The starting design was a helical minibinder of 68 residues, and it had no well-defined seat on its target, an outer membrane beta-barrel protein from Helicobacter. The modelling could not place it reliably anywhere on the barrel. All structures and changes in binding described here came from prediction, not from measurement.

Target sequence: MKKLSLSLLFAAGFAMSTQAASIMGFEISPEFGLGAGQTKQTISSADTNFKDYSVFGRIWLGAFDFVVAPQIKYDFNSYSNSDDNYRNLQYGVSAGYNIGLFVARLTPYVGVNYSSFNKFYKDTTAYNAGLKLKFDLIPISLGVLYTYQKPENEGTKQEVKMQSIQALLGVHF

Starting binder sequence: SAKEIAAAIRDIPDTQIAIREMEANGEDPEKIMEAKDNLLKKGIRLFELIVEFIEENIDPGKIADLFN

Computed backbone of the complex, before any changes:
Amino acid sequence: MKKLSLSLLFAAGFAMSTQAASIMGFEISPEFGLGAGQTKQTISSADTNFKDYSVFGRIWLGAFDFVVAPQIKYDFNSYSNSDDNYRNLQYGVSAGYNIGLFVARLTPYVGVNYSSFNKFYKDTTAYNAGLKLKFDLIPISLGVLYTYQKPENEGTKQEVKMQSIQALLGVHF
Amino acid sequence: SAKEIAAAIRDIPDTQIAIREMEANGEDPEKIMEAKDNLLKKGIRLFELIVEFIEENIDPGKIADLFN
């Protein structure tokens, strides 16, 4: 209870500081988009590949060249046997650095998410690293995202290494 | 392929520069909008190329085919 209230106060404080700095060079850039790629699951030495499609939203909050983004992402992981399909909800925060190009912006970033599954796997922490390329003249961005997590299988109690690589297509508002 | 992705990554900034020159020169707004639509199509094409690259490089069956 106290930790949640303190987090809300910090979020409100950061939002207020960001709004004030927007007049002097801060940014707020909501993004909604789609992801597509693959997730590799590794158990001991055995690999299994899933197709991984996602929808995501994040809000980039920047001061000068540094950015942070609260984020949420919902992944649909598909295998040839549809009984093995699963869904994965992730939410958390990314932090990155804007590198200005003449007509575009490149943003390397890293992040951490709480990760939950609709079946098979216990909640875990997911780590992401990515690159975002935002175009100046059109409201889209492209990116590549790597995600690492090791959830425990609910039935076997065995850790499963999950590594995802996805392309992201985002629209900025 | 990685080659196609690299070419597209280089082409998009060049296209944006050309559009900014059209705007600075006061060219026909309809031509500028057509050029921006073409730029959007290039962005979507690049996304498709990246997805295709990821799928090809993660698929063991396709990798094995390269050696046959």

The first design carried Leu39Met, in the binder's second helix, and was predicted to be tolerated, scoring about level with the start. Methionine is about as large and hydrophobic as leucine, though more flexible. Neither version settled on the target, so there were no contacts to compare, and the starting sequence remained the best design so far.

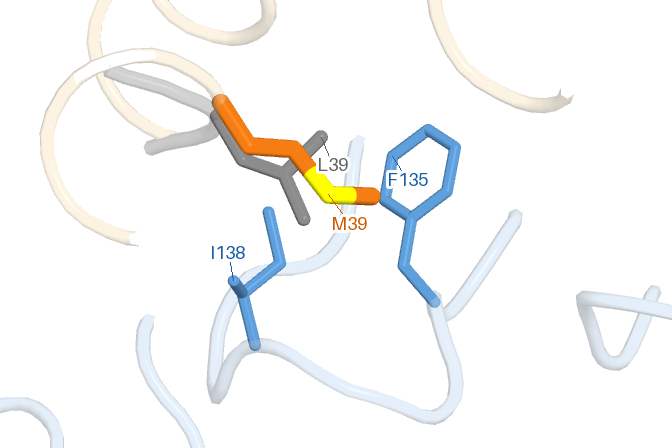
Leu39Met near target Phe135 and Ile138, with the old side chain gray, the new one orange and the target's residues blue. In every panel, a dashed line is a polar contact in that particular model; the discussion ignores those that don't recur across predictions.

Phe47Leu and Glu55Asp, made together in the second helix, underperformed in silico. One traded an aromatic ring for a smaller aliphatic group, and the other shortened an acidic side chain. The binder's position stayed uncertain, the loss could not be assigned to either replacement, and both were dropped.

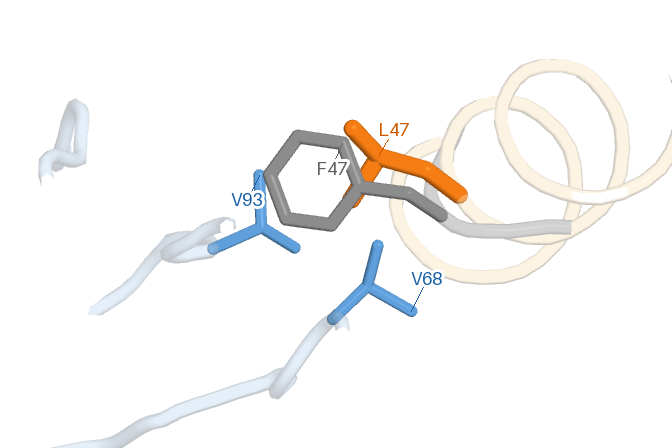
Phe47Leu, shown with target Val68 and Val93.

A design combining Leu46Glu with Glu55Ser was predicted to bind worse than the start. It put a charge in place of a hydrophobic side chain on the second helix and removed a charge farther along. Losing the leucine might have weakened a packing surface, but without a dependable model of the complex that was only a guess.

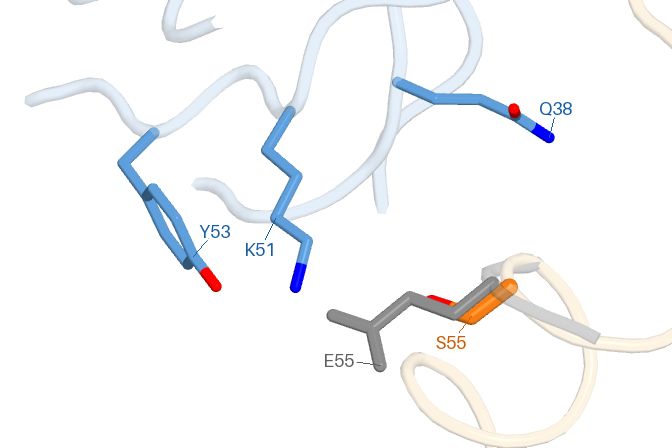
Glu55Ser, shown with target Gln38, Lys51 and Tyr53.

Lys36Phe, also in the second helix, was expected to hurt and was set aside. An aromatic ring can be useful against a membrane protein if it finds somewhere to pack. Here the binder was no more firmly placed with phenylalanine than with lysine, so simply adding hydrophobic surface was not enough.

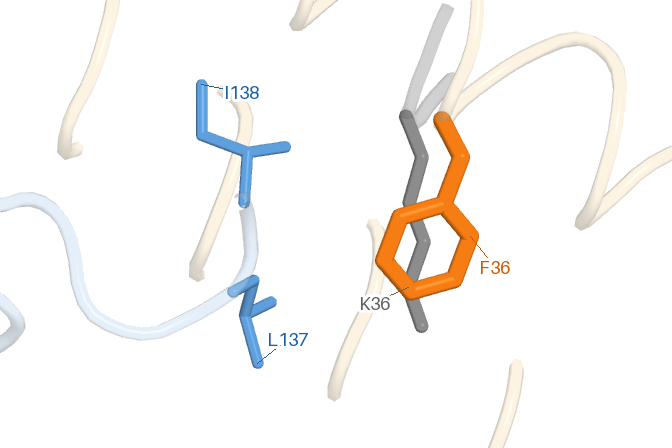
Lys36Phe, shown with target Leu137 and Ile138.

Next came Arg20Val in the first helix with Val51Met in the second, a pair that was inferior by the score. The binder gave up a long, positively charged side chain at one position and gained a longer hydrophobic one at the other. No trustworthy contacts were available to explain the decline, and neither replacement was kept.

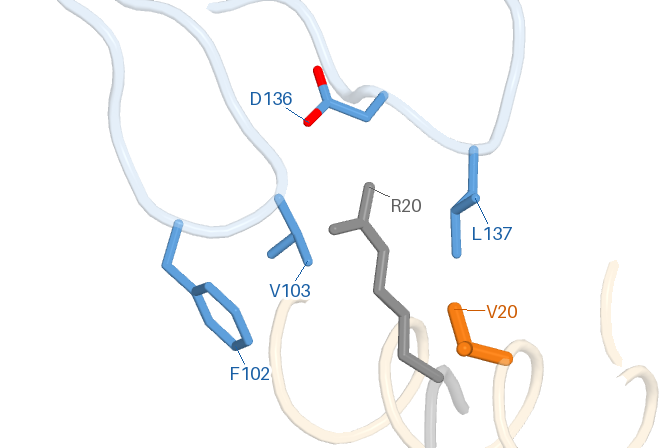
Arg20Val, shown with target Phe102, Val103, Asp136 and Leu137.

Glu55Asn on its own made no appreciable difference to predicted binding. The binder remained unplaced, and exchanging the acid for a shorter, neutral amide suggested that this charge was contributing little. The starting sequence stayed in the lead.

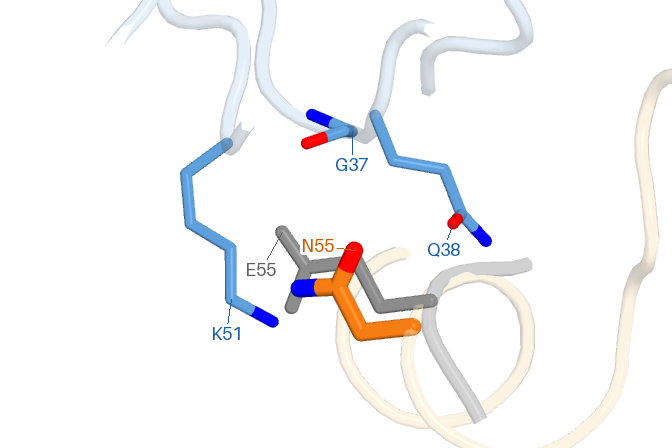
Glu55Asn, shown with target Gly37, Gln38 and Lys51.

The combination of Phe47Ile and Asp59Ala was predicted to be damaging. It removed the ring from the second helix and an acid from the loop that follows. Both designs lacking the binder's Phe47 had now scored lower, but each carried a second replacement and neither docked convincingly, so the cause remained open.

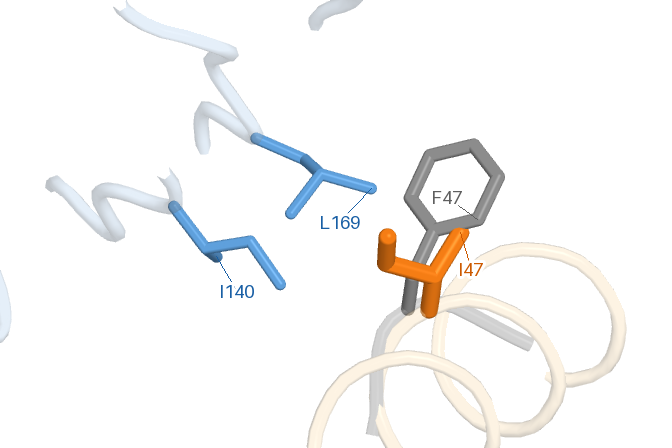
Phe47Ile, shown with target Ile140 and Leu169.

With Gln16Asp in the first helix and Ile54Ala in the second, the design underperformed the start in silico. Aspartate added a charge and is generally a poor helix former, while alanine removed most of a hydrophobic side chain. Either could have been costly, and the unresolved binding mode offered no way to choose.

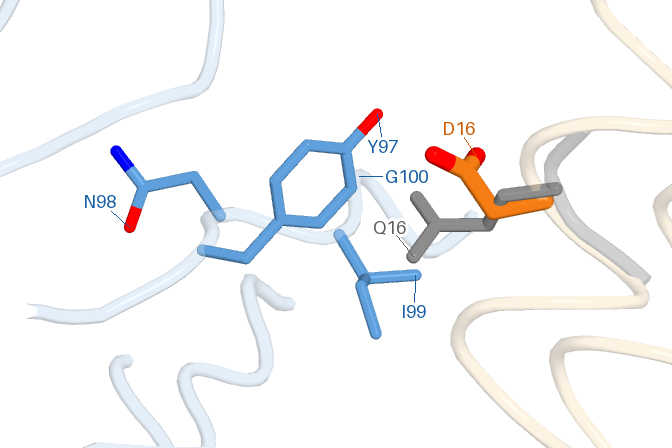
Gln16Asp, shown with target Tyr97, Asn98, Ile99 and Gly100.

Ile54Val together with Ile58Arg was predicted to bind worse. These replacements trimmed one isoleucine near the end of the binder's second helix and turned another, in the adjoining loop, into a long cation. Reduced hydrophobic packing was a possible reason, although no reliable interface existed to support it. The start was still the best design so far.

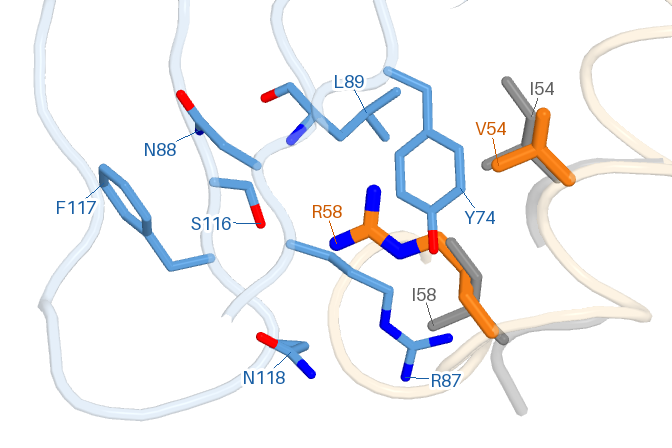
Ile54Val and Ile58Arg, shown with target Tyr74, Arg87, Leu89 and Phe117.

Pro13Thr and Gln16Thr, both in the first helix, were predicted to be advantageous, and the binder now took up a defined position. Its Thr13 packed against target Val103, and its Thr16 against Val103 and Leu137, two hydrophobic loop residues. Threonine is compact and has a methyl group that could suit such neighbours, and removing the proline may also have changed the local backbone. The two effects could not be separated, and the pair went forward as the best design so far.

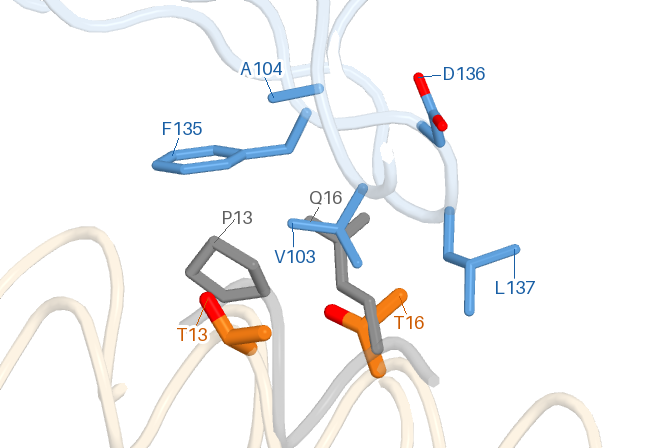
Pro13Thr and Gln16Thr, shown with target Val103, Ala104, Phe135, Asp136 and Leu137.

On that background, Thr13Val with Thr16Gln was inferior by the score. The binder's Val13 still lay against target Val103. The restored Gln16 kept both of threonine's packing partners and added hydrogen bonds to the backbone of Val103 and Leu137, while the binder's Arg20 gained packing on Leu137. The contacts therefore did not explain the result, a reminder that a richer-looking interface need not score better. The threonines stayed.

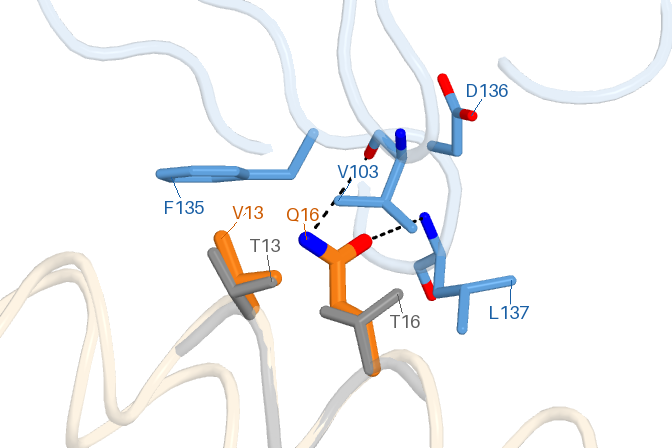
Thr13Val and Thr16Gln, shown with target Val103, Phe135, Asp136 and Leu137.

Leu39Val was expected to hurt binding relative to the two-threonine design. The binder's Leu39 had rested on target Ile138, and with valine the placement of the binder became uncertain again. The shorter, beta-branched side chain may have failed to reach its partner or sat less comfortably in the helix. Either reading fitted the earlier tolerance of methionine, although that had been tested in a binder with no settled position.

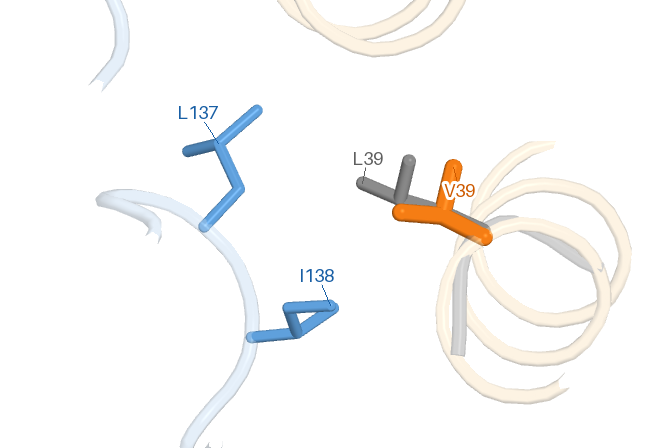
Leu39Val, shown with target Leu137 and Ile138.

A design with Glu23Asp and Leu39His was predicted to bind far worse, and it too lost its defined seat. In the binder's first helix, Glu23 had only grazed target Leu137, whereas Leu39 had packed on Ile138. A polar imidazole facing an isoleucine seemed the likelier problem, but the shortened acid could not be cleared. Both replacements were discarded.

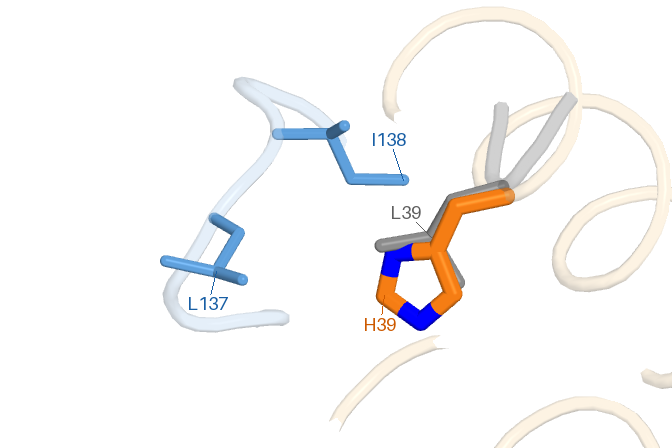
Leu39His, shown with target Leu137 and Ile138.

Phe47Leu, this time paired with Ile63Thr in the third helix, underperformed by a wide margin in silico. The binder's Phe47 had spread across target Leu142, Ala167, Leu168 and Leu169, and its Ile63 had packed on Tyr146 and Ile165, all strand residues of the barrel. After both side chains were made smaller, and one more polar, the complex could no longer be modelled with confidence. Weakening two hydrophobic anchors at once was a plausible cause, with the share of each unknown.

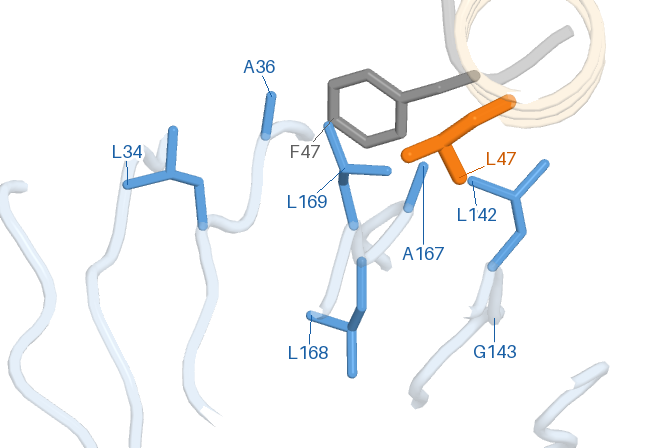
Phe47Leu, shown with target Ala36, Leu142, Ala167, Leu168 and Leu169.

Glu55Trp outperformed the two-threonine design in silico. The glutamate had made only glancing contact with target Gly37, Gln38 and Tyr53. Tryptophan packed on the target's Gly37, Lys51 and Tyr53 and formed a hydrogen bond to the Gly37 backbone. Glycine leaves its backbone exposed, so a broad, flat indole could plausibly lie close and use its ring NH. The small polar residues tried here earlier offered no such surface. This became the best design so far.

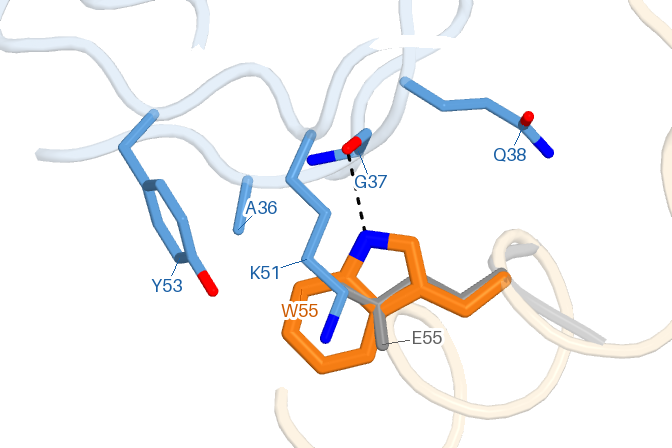
Glu55Trp, shown with target Ala36, Gly37, Gln38, Lys51 and Tyr53.

Ile63Lys was predicted to be severely damaging. Isoleucine had held the binder's third helix against target Tyr146 and Ile165, and with lysine the binder had no dependable position at all. Because this replacement came alone, it tied the loss to position 63, most likely through placing a charge on a hydrophobic patch. The poor showing of the design containing Ile63Thr agreed with that inference, and isoleucine was retained.

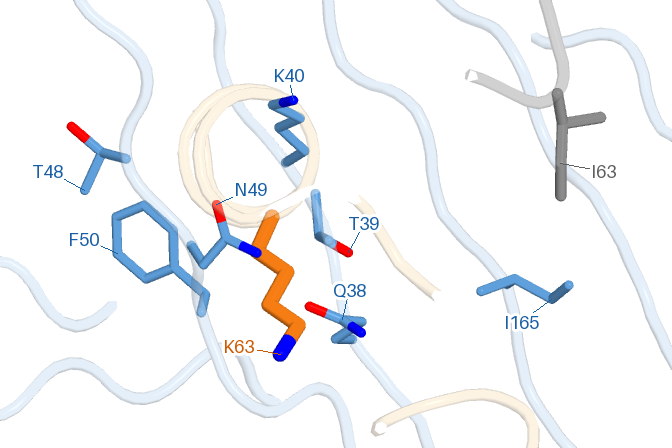
Ile63Lys, shown with target Gln38, Lys40, Phe50 and Ile165.

In the loop between the binder's second and third helices, Ile58Val was expected to help. Both residues hydrogen-bonded through their backbone to target Gln38 and packed on Ile165, so the contacts gave no explanation for the gain. Valine remains hydrophobic and branched with one carbon fewer, and may have fitted the loop more easily. It joined the two threonines and the tryptophan in the best design so far.

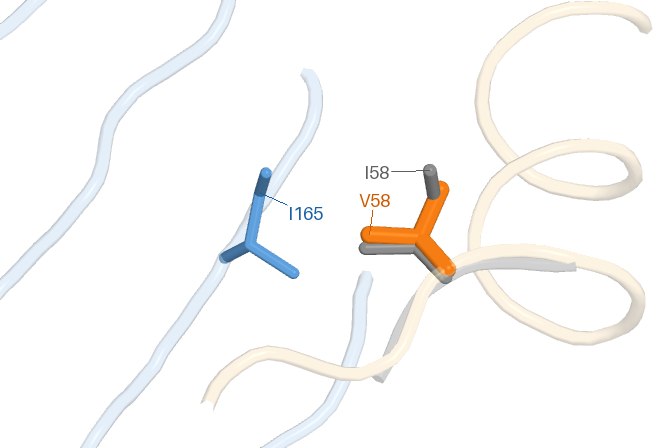
Ile58Val, shown with target Ile165.

Ala8Ser and Gly43Val together were superior by the score, and both were kept. Position 8, in the binder's first helix, made no consistent contact with the target as either residue. In the second helix, Gly43 had merely brushed target Ile140 and Leu142, whereas Val43 packed on Phe135. The binder's Arg20 also gained packing on target Leu137, and its Ile50 on Leu142. Valine filling a gap against the barrel was the more natural explanation, though neither replacement was tested alone.

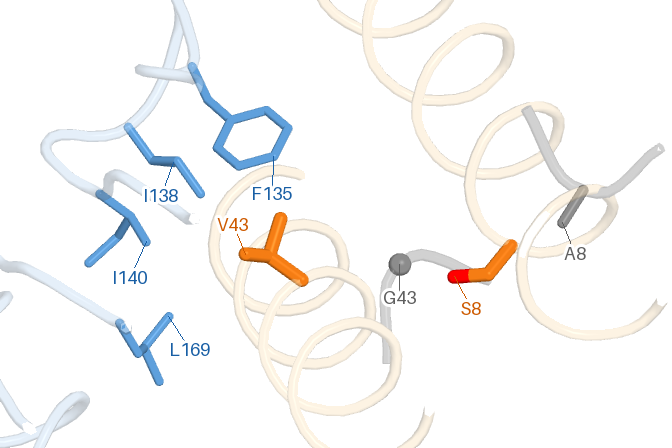
Gly43Val and Ala8Ser, shown with target Phe135, Ile138, Ile140 and Leu169.

That design was the best overall. It carried Ala8Ser, Pro13Thr, Gln16Thr, Gly43Val, Glu55Trp and Ile58Val, had a confidently modelled interface, and was predicted to bind far better than the start.

Final binder sequence: SAKEIAASIRDITDTTIAIREMEANGEDPEKIMEAKDNLLKKVIRLFELIVEFIWENVDPGKIADLFN

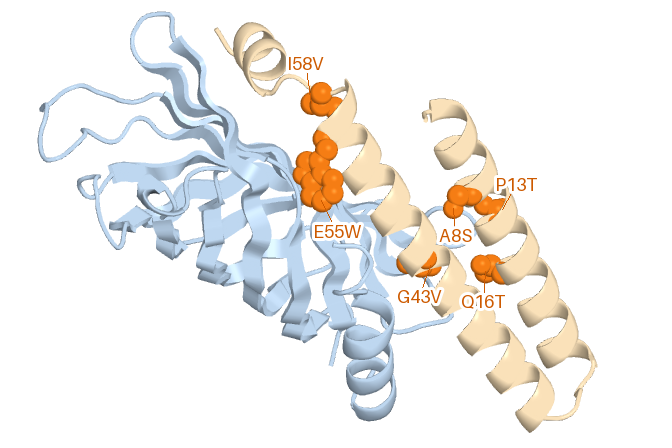
The whole final complex, with the target pale blue, the binder pale orange and the side chains that differ from the start as orange spheres.

Taken together, the predictions favored a binder that laid a long hydrophobic face across the barrel's strands and neighbouring loops. The second helix supplied most of it. The binder's Leu39 and Leu40 met target Ile138, Val43 met Phe135, and Leu46, Phe47 and Ile50 gathered on Leu142, with Phe47 extending over Ala167 to Leu169. The binder's Val51 lay on target Ala36, and its Ile54 on Ile165 to Ala167. From the third helix, Ile63 and Phe67 packed on target Tyr146, while Pro60 and Ile63 reached Ile165. The first helix set Ile12 against target Phe135, and Thr16 and Ile19 against Leu137.

Polar interactions lay toward the ends of that face. The binder's Arg20 formed a salt bridge with target Asp136 and a hydrogen bond to the Phe102 backbone. Its Asp59 paired with target Lys40, and the backbones of its Ile54 and Val58 bonded to target Gln38. These interactions were seen in the model, but their individual worth was not established.

The clearest preferences, each resting on a single replacement, were for a leucine-sized hydrophobic residue at binder position 39, tryptophan at 55, valine over isoleucine at 58, and isoleucine over a charged residue at 63. Paired replacements pointed less firmly to threonines at 13 and 16, a small hydrophobic side chain at 43 and an aromatic ring at 47. The predictions argued against shortening the side chains at 39 and 47, putting polar or charged groups against the target's hydrophobic patches, and adding bulk or hydrogen bonds for their own sake.